# Nanobody design against a Flavobacterium YopX domain protein

## The starting design

The starting design is a 124-residue nanobody (VHH) with no confidently predicted way of sitting on its target, a YopX protein domain-containing protein from Flavobacterium. All structures and binding outcomes here come from computation, and none has been measured.

Target sequence, possibly a single domain: MKYKDELVFIDNETGEKLIFNFNTWIEVIKGIIVKYTNKDSLEAEDLIMKRNFLMPETYNQVIFYSHDTEYHWAMLLVYGDNYWLNGINSDEPIDYLEWDQEYRKVNSLKEESFEFV

Starting nanobody: QVQLVESGGGLVQAGGSLRLSCAASERLSRLKAMGWFRQAPGKEREFVAAIDWTGAYKDYADSVKGRFTISRDNNKNTISLQMNSLKPEDTAVYYCAATRWWGGGSDPENYKHWGQGTQVTVSS

Modelled complex:
């Protein structure tokens, strides 16, 4: 696995620092696919690999990844663009926050995928 | 369930300033976009300003550009609207709104969570 946590990016105009936990982000997306869709772990890994999330090199590239929740990214990967218009609910499941917190803890992942310092 | 609470409304003379704040019951990292809408008596609700949770993307209605500034404070889970050079036409109830993904900002149908509103009245 080539994804890493604790990647640091700085907005050159403002000096604002953003930490991107890329491995955590990917693993949470994968976990959502397995938990909330009919895909298994191998299928989830294949969807993520086919999407080919590039290692971000700039602050703005990290911001792009941050504009959708992990849940929304997962649903986009499985069901495609505009999935909410085709009968797949875009609202996070009622148990999502509890599941997310436990999943990160059990798998030794970061509490946040994106952190401002 | 996300709760949004506006504050900072009131009565001000034309040319004056007000600062609105909106406190969210969740971290802003979970509310990917937030914004302000307003509704004057007898008019439809209109877009005022929006900001993504990072502050990198901001959008404003043409009628307020240069006068209003939207900002965020992730530590306090708040967004704010600094309103300068106020005009009687800015008189309205101002609503805070939030959604879980950035949809360009201006369409109220993209926002699933709304505050109760705060009155801003600008006198001549």
């Amino acid at each position: 696995m080539k994804y890493k946590d604790e990647l640091v990016f700085i907005d050159n105009e403002t000096g604002e620092k953003l930490i991107f936990n890329f491995n955590t982000w990917i693993e949470v997306i994968k976990g959502i696919i397995v938990k909330y869709t009919n895909k298994d772990s191998l299928e989830a890994e294949d969807l993520i690999m086919k999407r080919n999330f590039l290692m971000p090199e700039t602050y703005n590239q990290v911001i792009f990844y941050s504009h959708d929740t992990e849940y929304h990214w997962a649903m986009l990967l499985v069901y495609g663009d505009n999935y909410w218009l085709n009968g797949i609910n875009s609202d996070e499941p009622i148990d999502y926050l509890e599941w997310d917190q436990e999943y990160r803890k059990v798998n030794s992942l970061k509490e946040e995928s994106f952190e401002f310092v | 369930q996300v709760q949004l609470v506006e504050s900072g409304g009131g009565l001000v003379q034309a040319g004056g300033s007000l600062r609105l704040s909106c406190a969210a019951s969740e971290r802003l990292s979970r509310l990917k976009a937030m914004g302000w809408f307003r509704q004057a008596p007898g008019k439809e609700r209109e877009f005022v300003a929006a900001i993504d949770w990072t502050g990198a993307y901001k959008d404003y209605a043409d009628s307020v550009k240069g006068r209003f500034t939207i900002s965020r404070d992730n530590n306090k889970n708040t967004i704010s609207l600094q309103m300068n050079s106020l005009k009687p036409e800015d008189t309205a109830v101002y609503y805070c709104a939030a959604t879980r993904w950035w949809g360009g900002g201006s369409d109220p149908e993209n926002y699933k969570h709304w505050g109760q509103g705060t009155q801003v009245t600008v006198s001549s």

Residues are numbered sequentially along each chain, not by an antibody scheme. Mutations are always in the nanobody. Each mutant is built from and compared with the current lead, initially the starting design.

## Positions across the CDR loops

The first mutant is Arg30→Pro/Asp52→Asn, in CDR1 and CDR2. Without a reliable pose, neither original residue has known partners. The mutant is inferior by the score and also lacks a reliable pose. It stiffens the backbone and removes two charges, but no contacts show which change matters.

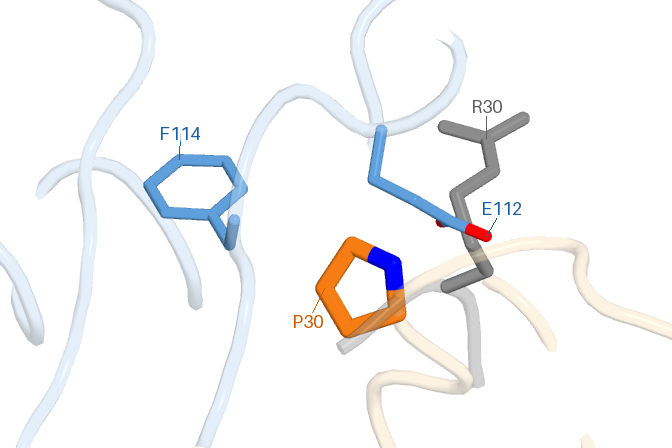
Arg30→Pro near target Glu112 and Phe114, with the old binder overlaid on the new pose, the old side chain gray, the new one orange and target residues blue. These views use one predicted model apiece and draw its polar contacts as dashes; the text follows the consensus of the predictions, so the two can differ.

Trp53→His puts a smaller, more polar ring in CDR2, where the tryptophan's contacts are undefined. The score rates it inferior. Placement remains uncertain, so the loss of aromatic surface is only a possible cause.

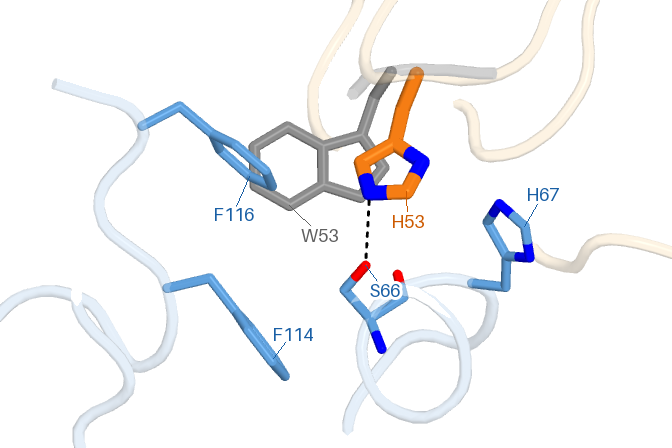
Trp53→His with target Ser66, His67, Phe114 and Phe116.

Trp53→Val/Trp102→Gln replaces one tryptophan in CDR2 and one in CDR3, neither with assignable contacts. This pair, too, is inferior to the current lead. No dependable pose emerges, and the two effects cannot be separated.

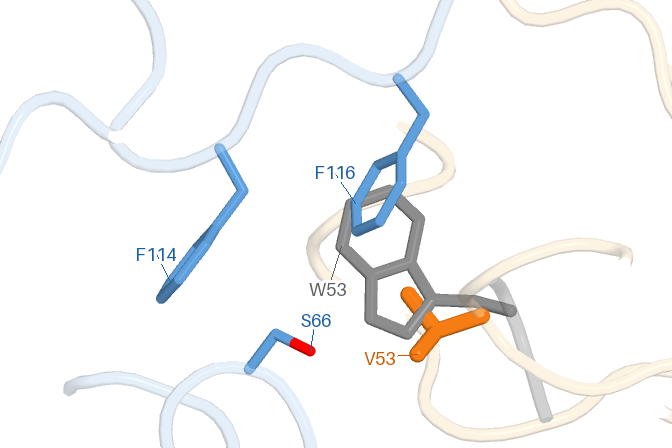
Trp53→Val with target Ser66, Phe114 and Phe116.

## CDR3 and Arg30

Gly105→Thr adds a branched side chain to a run of glycines in CDR3, again with no known partners. The mutant is superior by the score and becomes the current lead. The complex now has a defined pose, although Thr105 makes no steady contact with the target. Threonine may act indirectly, by limiting the shapes the loop can take.

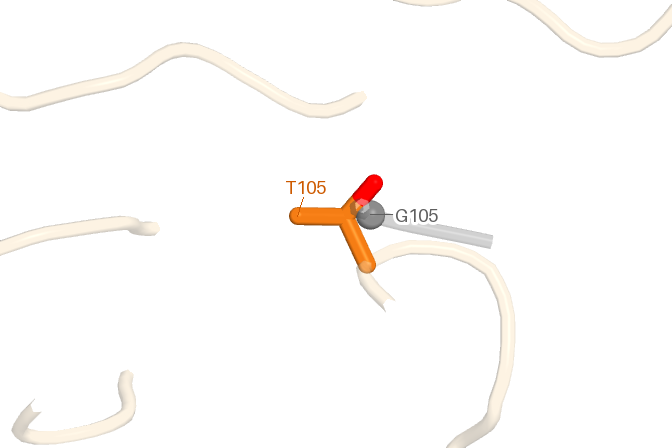
Gly105→Thr, with no target residue close enough to draw.

Arg30→Asn/Trp101→Phe alters two contact residues. Arg30 forms a salt bridge with target Glu92 and rests against Leu97, while Trp101 lies against target Asp68, His72 and Ser90. The result is far inferior, and the model no longer places the nanobody with confidence. Losing the charge, shrinking the ring or both could be responsible.

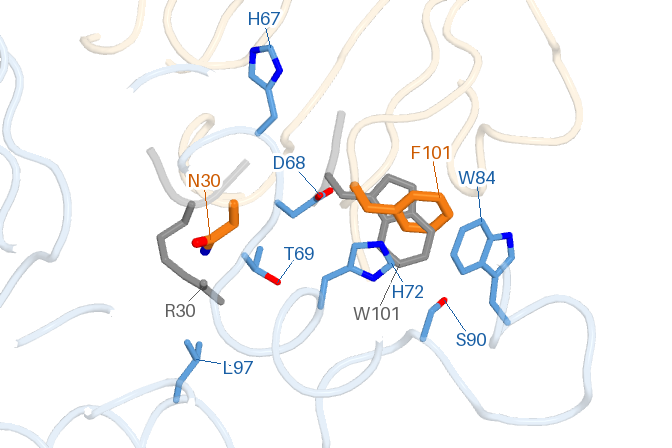
Arg30→Asn/Trp101→Phe with target Asp68, His72, Ser90 and Leu97.

In Thr99→Gly/Lys112→Arg, both mutations fall in CDR3. Thr99 has no persistent target contact, and Lys112 pairs with target Asp91. By the score this mutant is far superior, and both mutations are carried forward. Arg112 keeps the salt bridge, and Gly99 has no steady partner. The nanobody's Arg100 gains packing and a backbone-to-backbone hydrogen bond with target Thr69, while a salt bridge from framework Arg72 to target Glu16 disappears. CDR3 seems to seat better, though neither mutation can be credited alone.

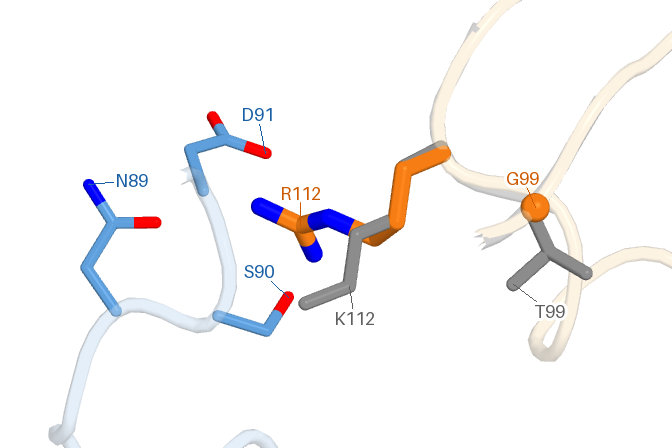
Thr99→Gly/Lys112→Arg with target Asn89, Ser90 and Asp91, the old binder overlaid on the new pose.

## Around target His67

Tyr57→Lys replaces a CDR2 ring that lies against Ile63 and His67 on a target helix. It comes out far inferior by the score. Lys57 only grazes His67 and loses Ile63, suggesting that a flexible, charged chain covers this patch poorly.

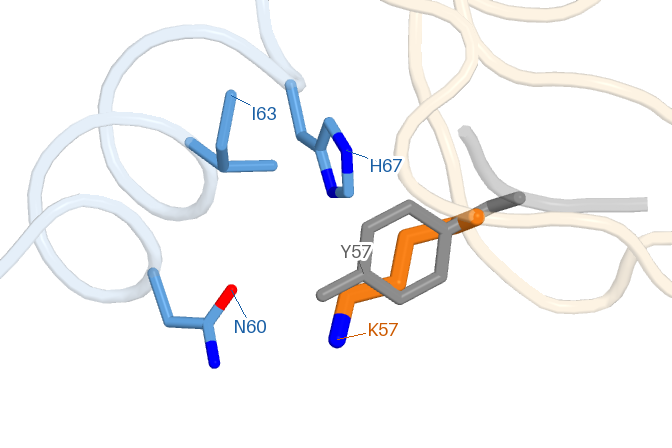
Tyr57→Lys with target Asn60, Ile63 and His67.

Arg30→Ser/Lys32→Tyr removes two positive charges from CDR1. Arg30 contacts target Glu92 and Leu97, while Lys32 runs along target Ser66, His67, Asp68 and Thr69 and hydrogen-bonds to the Ser66 backbone. The mutant is far inferior to the current lead, and its pose is unreliable. Serine is probably too short to reach Glu92, and tyrosine may not fit the lysine's space, but either could account for the result.

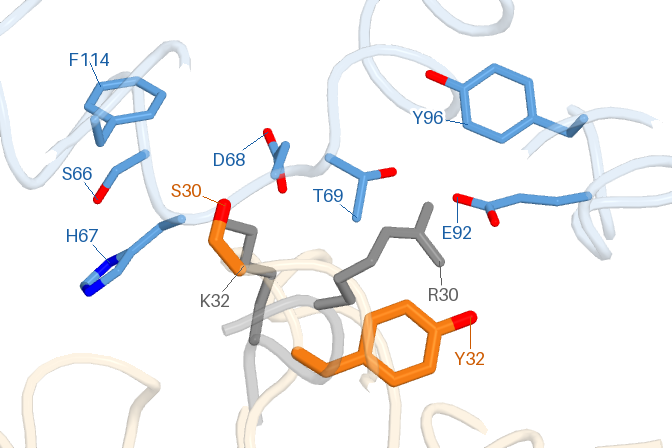
Arg30→Ser/Lys32→Tyr overlaid on the earlier design's pose, with target Ser66 to Thr69 and Glu92.

Lys32→Thr changes only the lysine that spans target Ser66 to Thr69. The score again falls to a far inferior level. With no trustworthy pose left, the likely explanation is that this position needs lysine's reach and terminal amine.

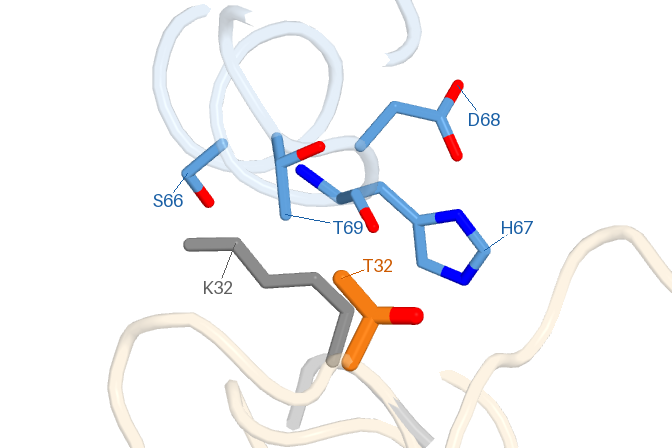
Lys32→Thr with target Ser66, His67, Asp68 and Thr69.

Tyr57→Phe removes just the hydroxyl from the ring on target Ile63 and His67. This mutant is inferior by the score. Phe57 retains both partners, so the contacts do not explain the drop; the hydroxyl may suit the patch's polar surroundings.

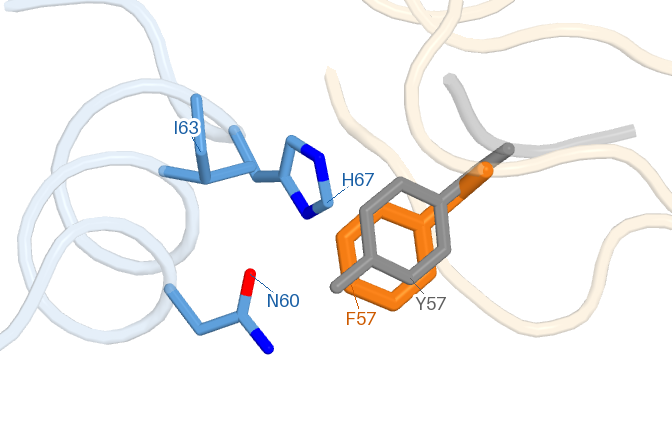
Tyr57→Phe with target Asn60, Ile63 and His67.

## Near target Trp84, Asp91 and Glu92

Trp101→Arg/Arg112→Lys replaces the ring that now contacts target Asp68, His72, Trp84 and Ser90, and restores lysine opposite target Asp91. It proves far inferior. Arg101 forms a salt bridge with Asp68, hydrogen-bonds to His72 and lies against His72 and Trp84, and Lys112 still pairs with Asp91. However, the nanobody's Arg100 loses its backbone hydrogen bond to target Thr69. The new polar contacts apparently cannot offset a less well seated loop, which could stem from either mutation.

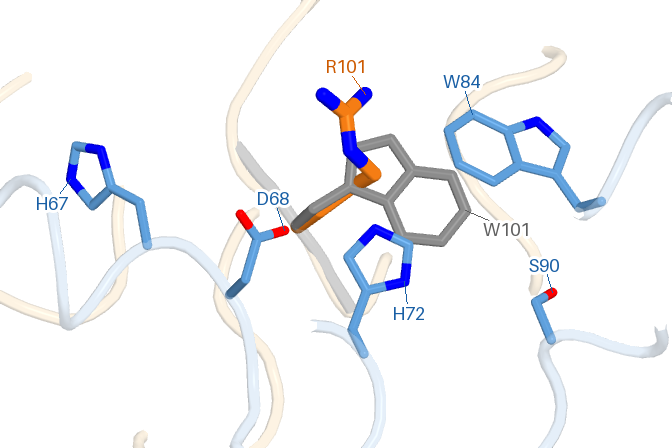
Trp101→Arg with target Asp68, His72, Trp84 and Ser90.

Arg30→Ser/Asn110→Asp changes the arginine on target Glu92 and Leu97 together with a CDR3 asparagine that just brushes target Trp84. The score marks it far inferior, and the pose becomes uncertain. Both mutations make the nanobody more negative, which plausibly suits this acidic surface badly.

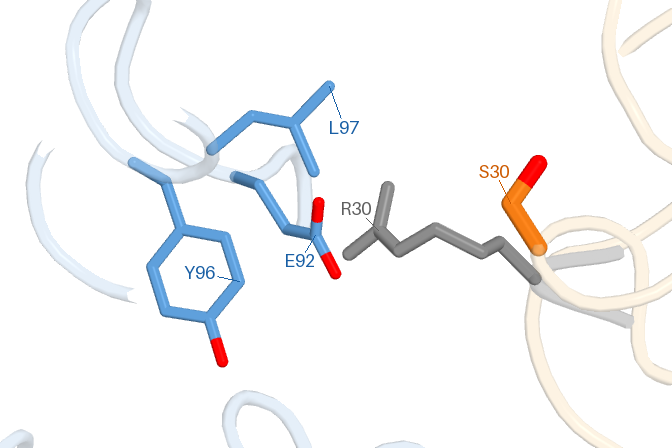
Arg30→Ser with target Glu92, Tyr96 and Leu97.

## The CDR2 side

Ala56→Asp introduces an acid where alanine has no steady target contact. The mutant is superior by the score and takes over as the current lead. Asp56 hydrogen-bonds to target Tyr59 but also sits near the like charge of target Asp11. The new bond appears to outweigh any repulsion.

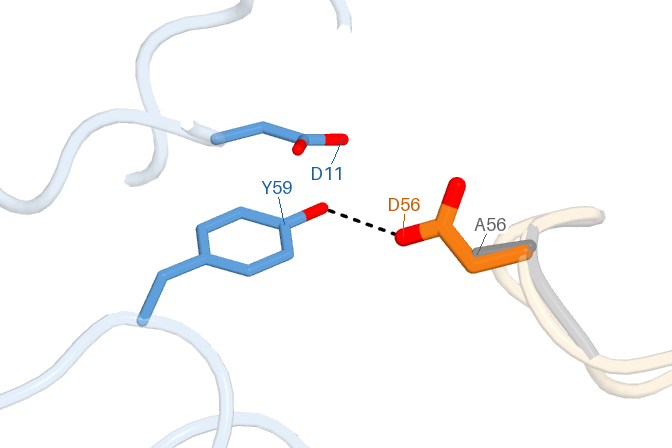
Ala56→Asp with target Asp11 and Tyr59.

Tyr57→Met offers target Ile63 and His67 a flexible, nonpolar chain in place of the ring. The outcome is inferior to the current lead. Met57 keeps His67 but loses Ile63, consistent with a broad ring being better at covering both.

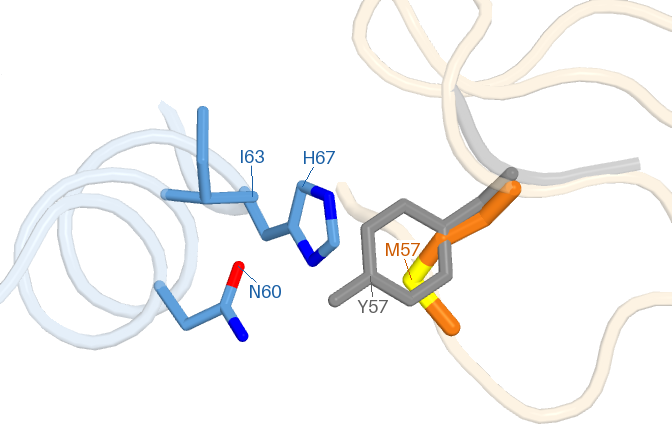
Tyr57→Met with target Asn60, Ile63 and His67.

Thr54→Glu lengthens and charges a residue that rests on target Phe116. By the score it is far inferior. No confident pose remains, perhaps because a carboxylate is a poor neighbor for an aromatic face on an already acidic target.

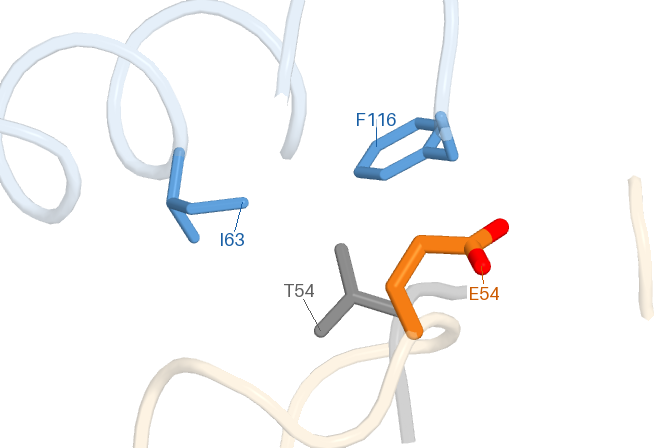
Thr54→Glu with target Ile63 and Phe116.

## The acidic loop and the neighboring helix

Arg30→Met/Arg112→Ser removes two arginines from the target's acidic loop. Arg30 contacts target Glu92 and Leu97, and Arg112 now hydrogen-bonds to target Ser90 as well as pairing with Asp91. The mutant is far inferior. Met30 only skims target Thr69, Glu92 and Leu97, and Ser112 has no steady partner. The nanobody's Arg100 switches its salt bridge from Glu92 to Asp91 and stops packing against Thr69. One arginine seemingly cannot do the work of three.

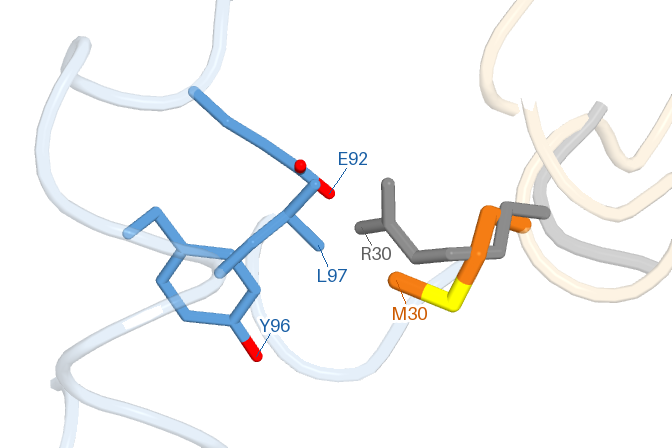
Arg30→Met with target Glu92, Tyr96 and Leu97.

Tyr57→Arg places a guanidinium group where the ring covers target Ile63 and His67. The score finds it far inferior, and the pose is no longer dependable. Together with the lysine result, this suggests that a long, positive chain fits here worse than a neutral one.

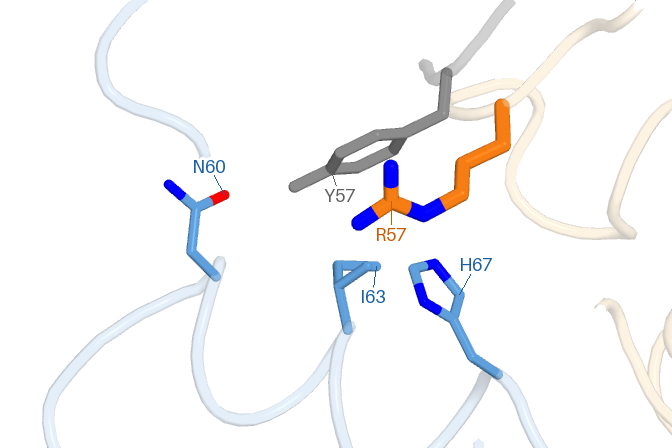
Tyr57→Arg with target Asn60, Ile63 and His67.

Arg100→Leu changes the CDR3 residue that forms a salt bridge with target Glu92, lies against Thr69 and bonds to its backbone. This mutant is far inferior by the score. Leu100 preserves the backbone bond and packs against both Thr69 and Glu92, so the missing charge pair is the likeliest cause.

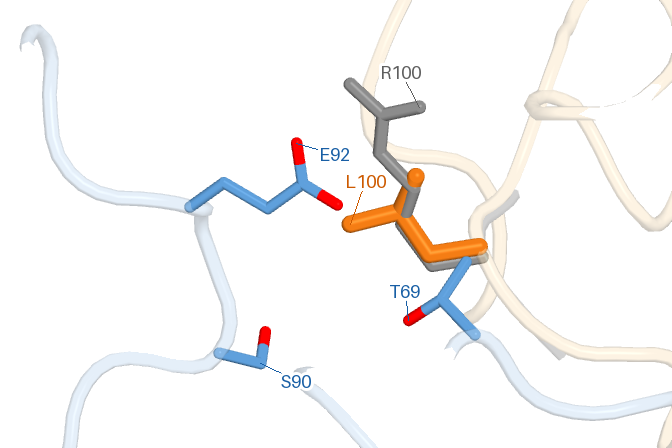
Arg100→Leu with target Thr69, Ser90 and Glu92.

## The complex

The best design overall carries Ala56→Asp/Thr99→Gly/Gly105→Thr/Lys112→Arg. It is far superior to the starting design by the score, and its interface is predicted with confidence.

Final nanobody: QVQLVESGGGLVQAGGSLRLSCAASERLSRLKAMGWFRQAPGKEREFVAAIDWTGDYKDYADSVKGRFTISRDNNKNTISLQMNSLKPEDTAVYYCAAGRWWGGTSDPENYRHWGQGTQVTVSS

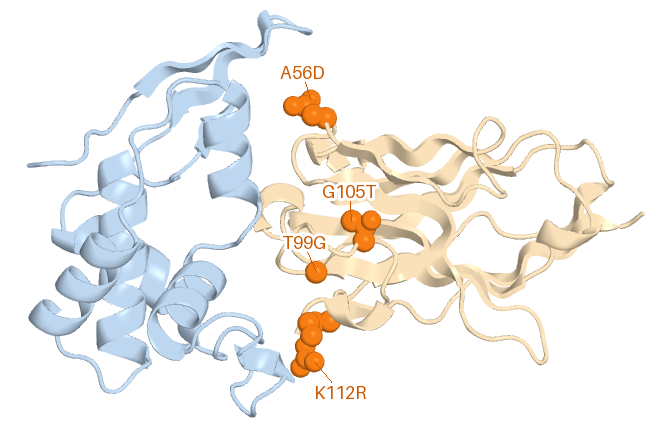
The final complex, with the target pale blue, the nanobody pale orange and the side chains that differ from the start as orange spheres.

## What the target wants

The predictions favor positive charge facing the target's acidic loop. The nanobody's Arg30 and Arg100 pair with target Glu92, and its Arg112 with Asp91 and Ser90. The evidence is clearest for Arg100, since positions 30 and 112 change only alongside other mutations. Nanobody Arg27 adds a salt bridge to target Glu112 that no mutant tests.

At the center, target Ser66 to Thr69 is modelled as accepting close packing and backbone hydrogen bonds from nanobody Lys32, Trp53, Arg100 and Trp102, with Asp52 bonding to the side chain of target His67. Lysine is favored at position 32 over both alternatives tried.

Large rings cover the flanks. Tyr57 lies on target Ile63 and His67 and outscores all four replacements. Trp53 rests on target Phe114 and Phe116, and Trp101 on Asp68, His72, Trp84 and Ser90, although Trp101 is never changed alone. In CDR2, the predictions also favor small, neutral Thr54 against target Phe116 and Asp56 bonding to target Tyr59. In CDR3, they favor Thr105, and Gly99 together with Arg112, even though positions 99 and 105 have no steady target contact.

The changes predicted to be most costly are stripping positive charge from the acidic loop's partners, shortening Lys32, and placing a positive chain at position 57 or glutamate at position 54.